User: The target is a PilZ domain-containing protein from Microvirgula: MPFDRRRDRRLGRRLPVSLPARMETLDGDIDALCIDLGSDGLALRSDYVPRAGEHIVIAIQAPDVGGQPSAPLRVKAEVRRCNSVGGGLYEIGFRIVERHG

The starting binder is a nanobody, numbered sequentially along its chain: QVKLQESGGGLVQPGGSLRLSCASSVPLSELFAMGWYRQAPGKQRELVAGIYVVDYIRYADSVKGRFTISRDDAKNTVFLQMNSLTTEDTAVYYCNALRVENLQFENYWGQGTQVTVSS

Folding the sequences together gives this model.
């Protein structure tokens, strides 16, 4: 079988980060830690258990270009996975669907 | 180490356009953000435009609607298209990149390219 999965790779890789984030859900705002980011997705660590396919606005605390504090990066994202990581915490994977600038 | 090389600066009349380029020595997918600052004589360096790994874009209020930031991943290059230029846009323009190493942000700066808007 061909090993050509590389043709399907996206240019936007997932970068490991450690950024405070907030999920704006129907149940209120929930604190989280953003643990990776890429052009089409991101992952959060949180004690929130989302519904499958839930759309959540995520505000990510990140510096501006140049490293200065800035307003959060705000995206609307669809829940794609949720895995327990122990201690009442979950790793939640998202696909980015809108960018609110 | 990230090395940045700006190009595209020059002299232009008011109302004119210029396109700045910033070539990166590493793939843009390895960078958290890239963008442009500018510094006019006697002024502090100010943010002009930024583009983030999530394809999130920001502009300074003074350039919105006139400037467009974009990226070409195949060329490892970020561009700043500057339209409707005024003398207030005269400055040295600096490319910046933010890289994440060991969960820490590191800044890299180019040497700058001069933009002069004059009659």
């Amino acid at each position: 079988m061909p090993f050509d999965r590389r043709r399907d790779r996206r240019l936007g890789r997932r970068l490991p980060v450690s950024l405070p984030a907030r999920m704006e859900t129907l149940d209120g705002d929930i604190d989280a830690l953003c643990i990776d980011l890429g052009s089409d997705g991101l992952a959060l660590r949180s004690d929130y258990v989302p519904r499958a396919g839930e759309h959540i606005v995520i505000a990510i605390q990140a510096p501006d270009v140049g490293g200065q504090p800035s307003a959060p990066l705000r995206v609307k994202a669809e829940v794609r996975r949720c895995n327990s990581v122990g201690g009442g915490l979950y790793e939640i994977g998202f696909r980015i669907v809108e960018r609110h600038g | 180490q990230v090395k940045l090389q700006e190009s595209g600066g020059g002299l232009v009349q008011p109302g004119g356009s210029l396109r700045l380029s910033c070539a990166s020595s590493v793939p843009l997918s390895e960078l958290f953000a890239m963008g442009w600052y500018r510094q006019a004589p006697g002024k502090q360096r100010e943010l002009v435009a930024g583009i983030y790994v999530v394809d999130y874009i920001r502009y300074a209020d003074s350039v919105k609607g006139r400037f467009t930031i974009s990226r070409d991943d195949a060329k490892n290059t970020v561009f700043l298209q500057m339209n409707s230029l005024t003398t207030e846009d005269t400055a040295v323009y600096y490319c910046n990149a933010l890289r994440v190493e060991n969960l820490q942000f590191e800044n890299y700066w180019g040497q700058g390219t001069q933009v002069t808007v004059s009659s």

Model: Every structure and outcome here is a computed prediction, not an experimental result.

User: In the first trial, what consequence do the binder replacements Y52D and F105G have for binding?

Model: Predicted binding becomes much weaker. Binder Y52 hydrogen-bonds to target D64 and the V65 backbone and rests against L73, while binder F105 covers target L19 and P63. D52 and G105 only graze the target, and the pose shifts. Removing both rings probably leaves nonpolar surface uncovered. The starting design remains the template, the best design so far, on which each trial builds.

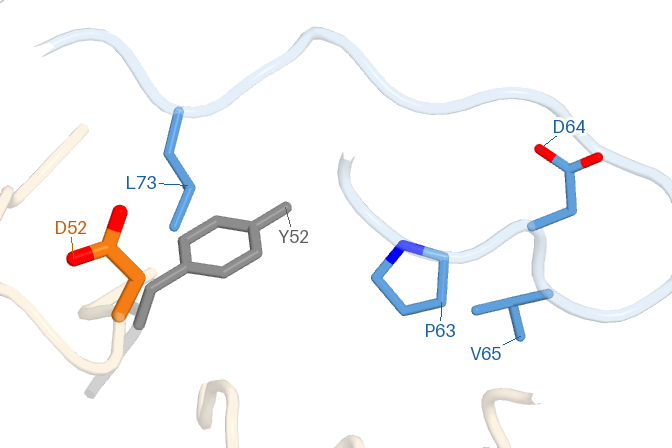
Y52D beside target P63, D64, V65 and L73, with the old side chain gray, the new one orange and target residues blue. Throughout, dashed lines are the polar contacts of just the one model drawn; the text goes by what most predictions agree on, which may be fewer bonds.

User: Following F32W and L103Y, how does the binder compare with the template?

Model: It is predicted to bind far worse. Binder F32 sits against target L19, L37 and A62, and W32 adds L15, V17 and L73. Binder Y103 keeps the leucine's contacts with target P16 and V17 and adds S18. Contacts with target R74 and R99 are lost elsewhere, but the contacts do not readily explain so large a drop.

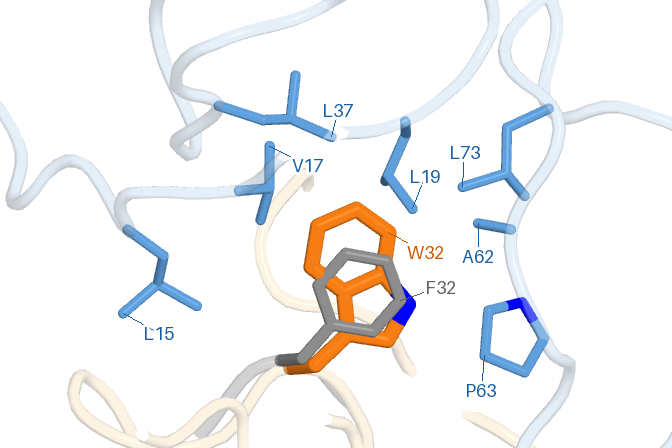
F32W among target L15, V17, L19, L37, A62 and L73.

User: F32L with Y52H: good idea or bad idea for binding?

Model: Bad idea; predicted binding drops sharply. The variant cannot be placed reliably on the target, so its contacts are unknown. The smaller side chains may fail to fill the space that binder F32 and Y52 occupy against the target's leucines.

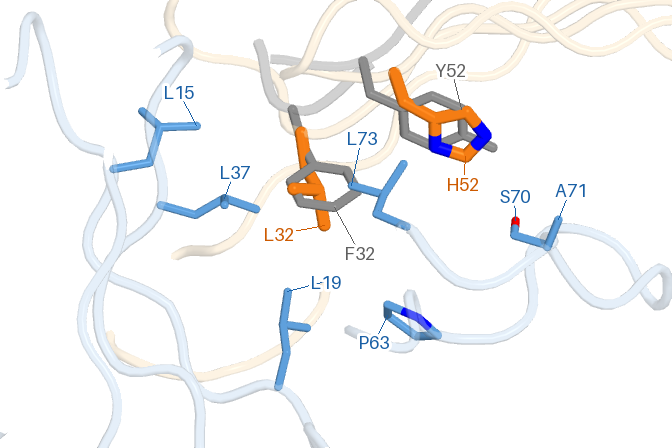
F32L and Y52H with target L15, L19, L37, P63 and L73.

User: Is Y56D with F105W something I'd regret ordering?

Model: Probably; modelled binding gets worse. Binder Y56 lies along target L73, R74, H100 and G101 and hydrogen-bonds to the H100 backbone, whereas D56 retains only L73. Binder W105 adds target V17 to L19 and P63, but binder Y52 loses its hydrogen bonds. A charged group may suit the surface at target L73 poorly, though either replacement could be responsible.

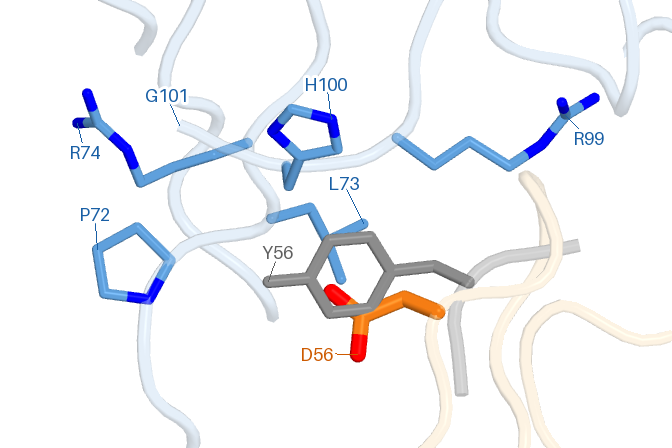
Y56D beside target L73, R74, H100 and G101.

User: What happens when the binder carries F32I and Y56H?

Model: Binding is expected to deteriorate greatly. No dependable structure emerges to compare with the old contacts. Isoleucine branches close to the backbone and may fit against target L19, L37 and A62 less well than a flat ring, but its effect cannot be separated from that of Y56H.

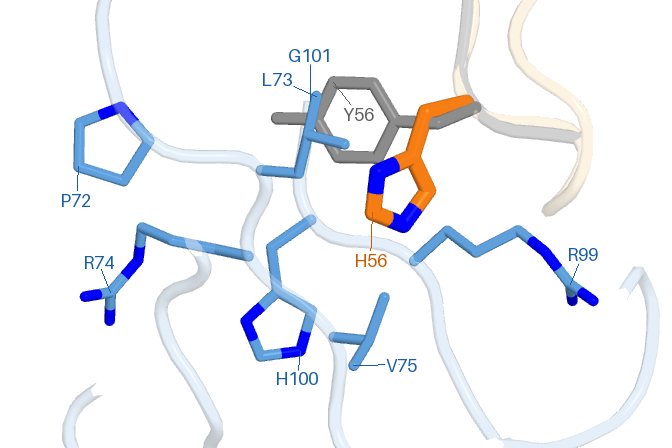
Y56H, laid onto the earlier design's pose, near target L73, R74, H100 and G101.

User: True or false: with R58M and F105V, the binder no longer binds as well as the template.

Model: True, it is predicted to bind less well. Binder R58 forms a salt bridge with target D64 and hydrogen-bonds to S70 and the backbone of A71 and P72. Methionine lacks the charge and the donors, and merely touches target A71. Binder V105 keeps target P63 but falls short of L19. Both losses plausibly matter.

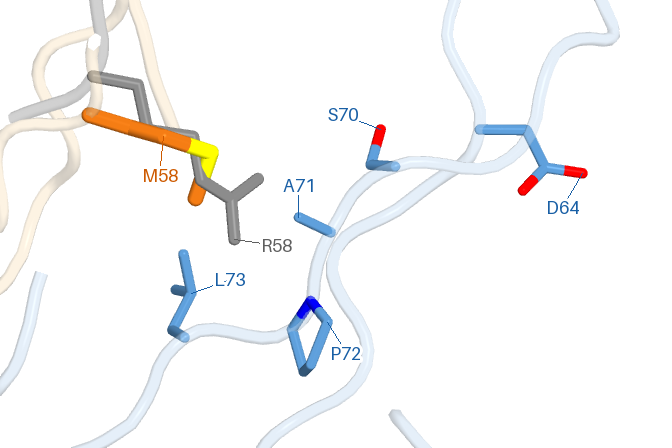
R58M with target D64, S70, A71 and P72.

User: What do R58K and L98G do to binding?

Model: Computed binding becomes much weaker. Binder K58 keeps the positive charge yet makes no lasting contact, which suggests that arginine's reach and spread of hydrogen-bond donors count here. Binder G98 also gives up the leucine's hold on target P63, V65 and G67, so the blame may be shared.

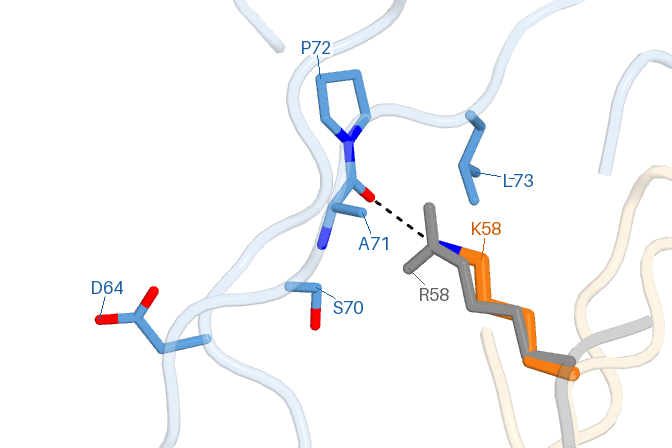
R58K with target D64, S70, A71 and P72.

User: After S29E and E30F, how does the binder compare with the template?

Model: It is predicted to bind comparably. Binder E29 touches target R13 as the serine does, with no salt bridge. Binder position 30 goes from brushing target L15 to leaning on R13, for no evident net benefit. Neither replacement is kept.

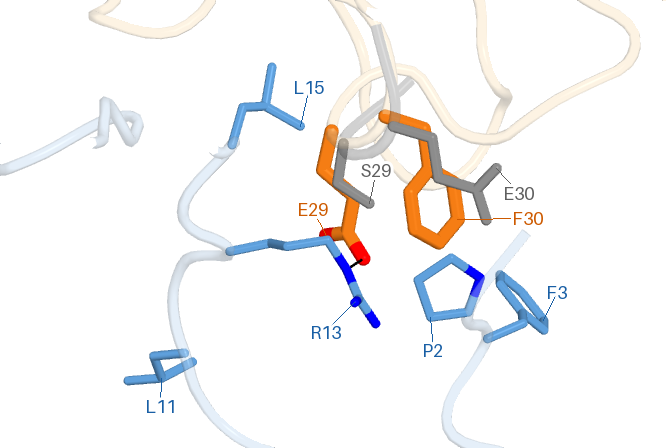
S29E and E30F near target R13 and L15.

User: Is V53A with V54I a good idea or a bad one?

Model: Neither, really; predicted binding holds steady. Binder V53 contacts target L15 and G38 and shares a backbone hydrogen bond with S39, while A53 only skims them. Binder I54, like the valine, meets target L37 and I96 and bonds through its backbone to R99. The replacements may each be neutral or may cancel out, and the template stays the same.

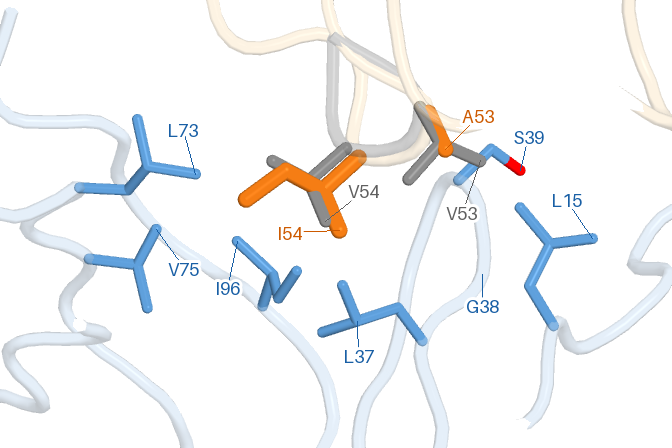
V53A and V54I with target L15, L37, G38, S39 and I96.

User: Would I regret ordering V54I with D55F?

Model: No, it improves predicted binding. Binder I54 keeps the valine's contacts, and F55 lies against target S39 as well as R99, which the aspartate already touches. Binder Y52 moves its backbone partner from target V65 to P63, and binder V53 loses its bond to target S39. An aromatic ring can sit well along an arginine, and since V54I also appears in the preceding level trial, D55F is the likelier contributor, though it is not tested alone. Both replacements enter the template.

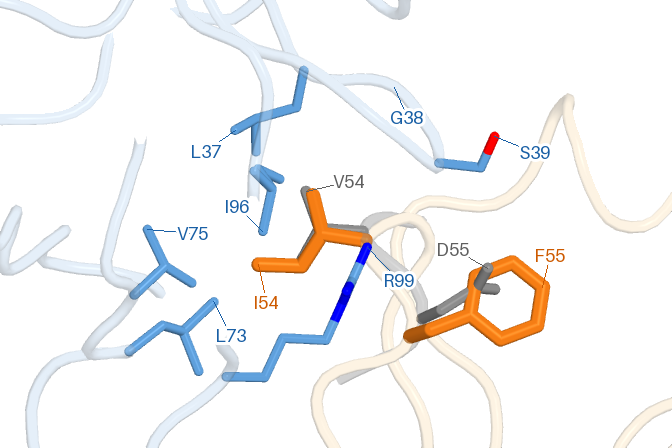
V54I and D55F with target L37, S39, I96 and R99.

User: What happens to binding with S29F and V100F?

Model: It is expected to improve. Binder V100 only brushes target P16 and V17, whereas F100 spreads over V17, S18 and L19. Binder S29, which in this template just grazes target L15, becomes a ring resting on R13. The larger side chains probably bury more surface, although smaller shifts occur around them, such as binder L103 leaving target P16. Both are carried forward.

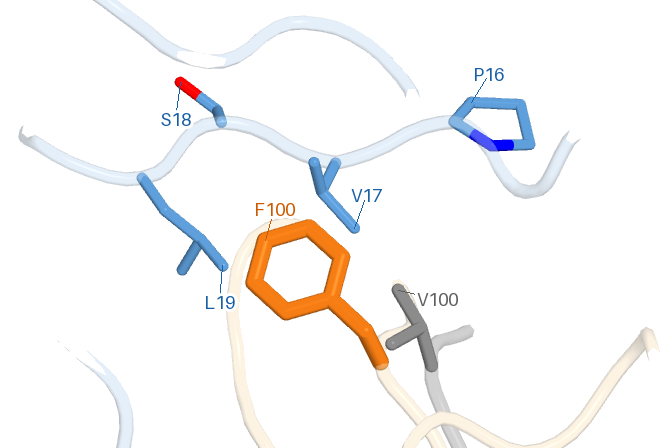
V100F beside target P16, V17, S18 and L19.

User: True or false: M34W with I57V leaves the binder weaker than this template.

Model: True, modelled binding is weaker. Binder position 34 hardly reaches target V65 with either side chain, and position 57 loses only a faint touch on target G101. These contacts do not explain the decline.

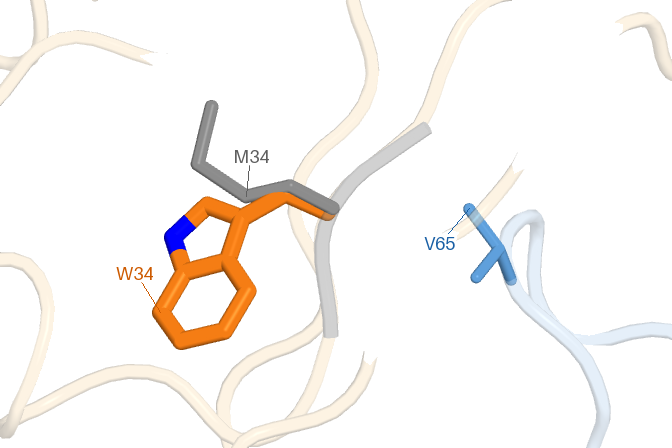
M34W near target V65.

User: What consequence do Y56L and N107T have?

Model: Predicted binding becomes stronger. Binder L56 keeps target L73 and G101 but gives up R74 and H100, and binder T107 loses the asparagine's hydrogen bond to the target G66 backbone. Binder Y37 now bonds to that backbone instead of target V65, while binder F32 gains target L73 and binder A33 gains target V65. Better nonpolar fit may outweigh the lost polar links, which include those from binder Y52 and R58 to target D64. The pair joins the template, with neither singled out for credit.

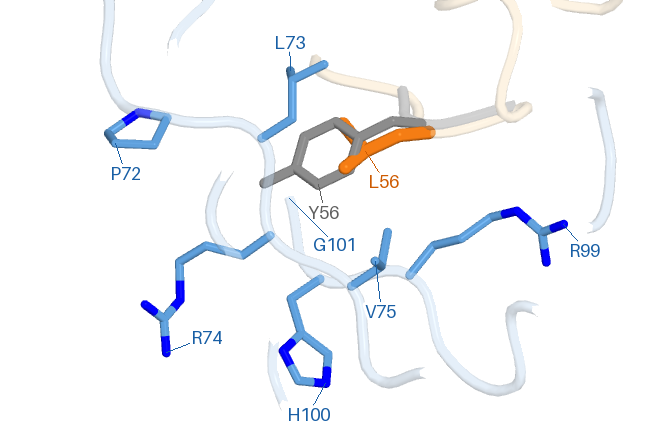
Y56L beside target L73, R74, H100 and G101.

User: Following L98Y and F100E, how does the binder compare?

Model: It is predicted to bind far worse than the template, and its placement is too uncertain to read contacts from. Binder L98 normally rests on target P63 and V65, and binder F100 on target V17, S18 and L19. Tyrosine may crowd the first site, and glutamate would bring a charge to the largely nonpolar second.

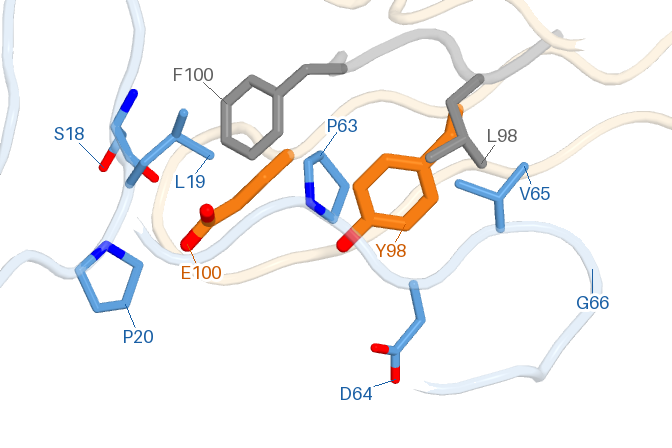
L98Y and F100E with target S18, L19, P63 and V65.

User: L56D plus F105L: good or bad for binding?

Model: Bad; computed binding falls steeply. Binder D56 holds target L73 but loses G101, and binder L105 holds target P63 but loses L19. This fits the earlier hints that aspartate is a poor neighbour for L73 and that smaller residues at binder position 105 cannot span both partners.

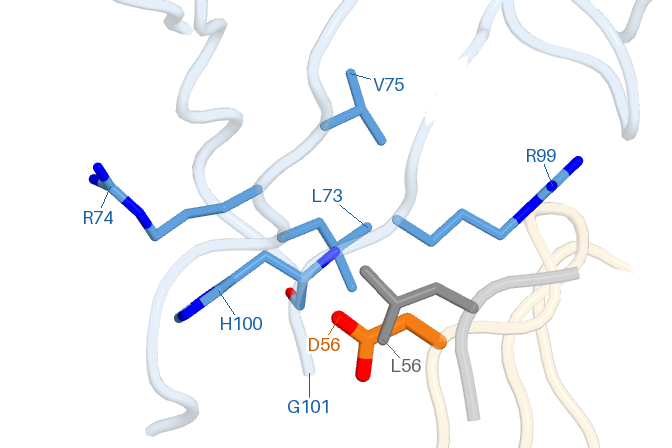
L56D near target L73 and G101.

User: Binding-wise, would I regret F32L with I54N?

Model: Probably; predicted binding gets much worse, and no trustworthy arrangement is found. In the template, binder F32 contacts target L15, L19, L37, A62 and L73, and binder I54 meets target L37, L73 and I96. Shrinking one and making the other polar plausibly undermines the same hydrophobic patch from both sides.

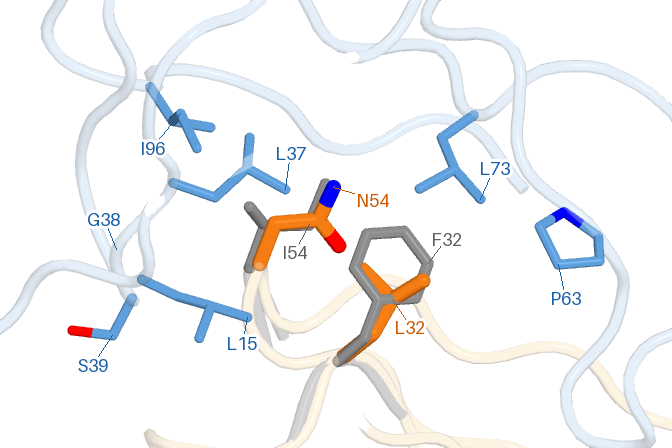
F32L and I54N, laid onto the earlier design's pose, with target L15, L37, L73 and I96.

User: What happens when the binder carries F29W and F32Y?

Model: Binding is expected to deteriorate greatly. Binder F29 by now only skims target L15, and W29 reaches R13. Binder Y32 loses target L15 and A62 while gaining P63 and a hydrogen bond to the Q61 backbone. Binder A33 and Y37 also lose their hold on target V65 and G66. Accommodating the hydroxyl may disturb the wider fit, though F29W could contribute.

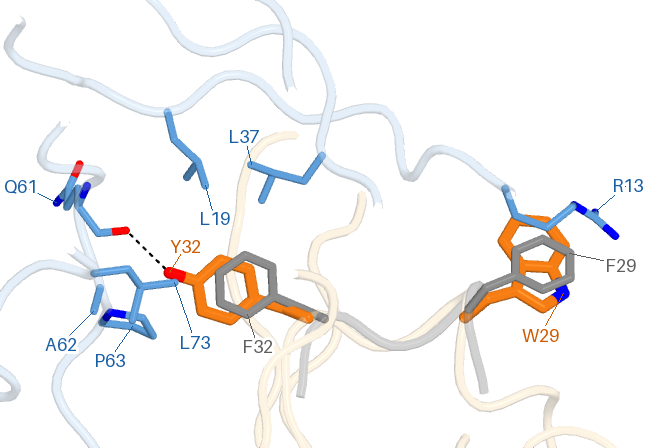
F29W and F32Y with target R13, L19, L37, Q61, P63 and L73.

User: True or false: with L31F and I54P, the binder falls short of the template.

Model: True, it is predicted to bind less well. Binder position 31 scarcely meets target L15 either way. Binder P54 keeps target L37 and the backbone bond to R99 but loses L73 and I96, so its compact ring probably covers too little of that hydrophobic surface.

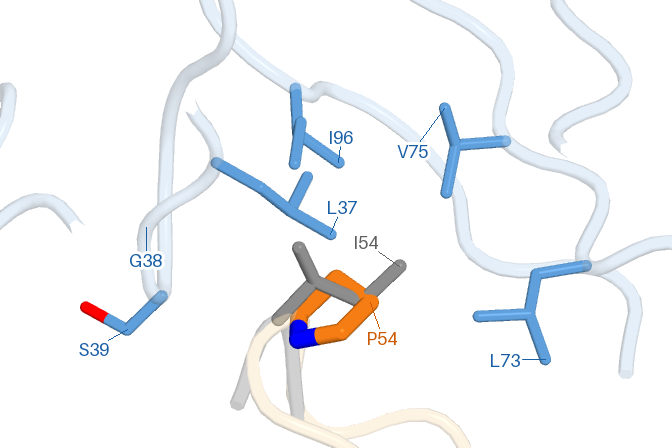
I54P beside target L37, L73 and I96.

User: Which design comes out best overall?

Model: The one carrying S29F, V54I, D55F, Y56L, V100F and N107T. It is predicted to bind far better than the starting design, and its interface is modelled with confidence.

Its sequence is: QVKLQESGGGLVQPGGSLRLSCASSVPLFELFAMGWYRQAPGKQRELVAGIYVIFLIRYADSVKGRFTISRDDAKNTVFLQMNSLTTEDTAVYYCNALRFENLQFETYWGQGTQVTVSS

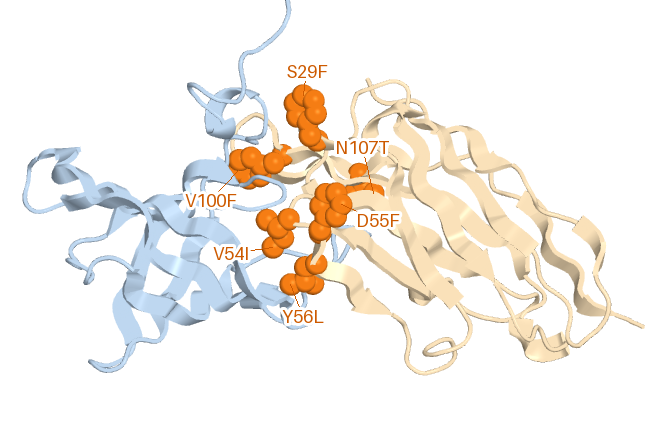
The whole final complex, with the target pale blue, the binder pale orange and the side chains that differ from the start as orange spheres.

User: So what does this target want from a binder?

Model: The predictions favor well-fitted hydrophobic side chains over the target's L19, L37 and L73. In CDR1, that means phenylalanine at 32, since every trial replacing it fares far worse. In CDR2, they favor isoleucine or valine at 54 against target L37 and I96, phenylalanine at 55 along target R99, and leucine at 56 beside target L73. In CDR3, binder F100 and F105 share target L19, while binder L98 covers target P63 and V65.

The favored polar contacts go largely to the target's backbone: binder Y37 to G66, Y52 to P63, N96 to V65, and R58 to A71 and P72, along with its bond to target S70.

The predictions disfavor acidic residues at binder positions 52, 56 and 100, asparagine or proline at 54, lysine or methionine at 58, glycine or tyrosine at 98, and smaller side chains at 105. Extra bulk is no guarantee either, as designs with tryptophan at 29, 32, 34 or 105 all lose ground. Because the replacements come in pairs, each single-position preference remains an inference.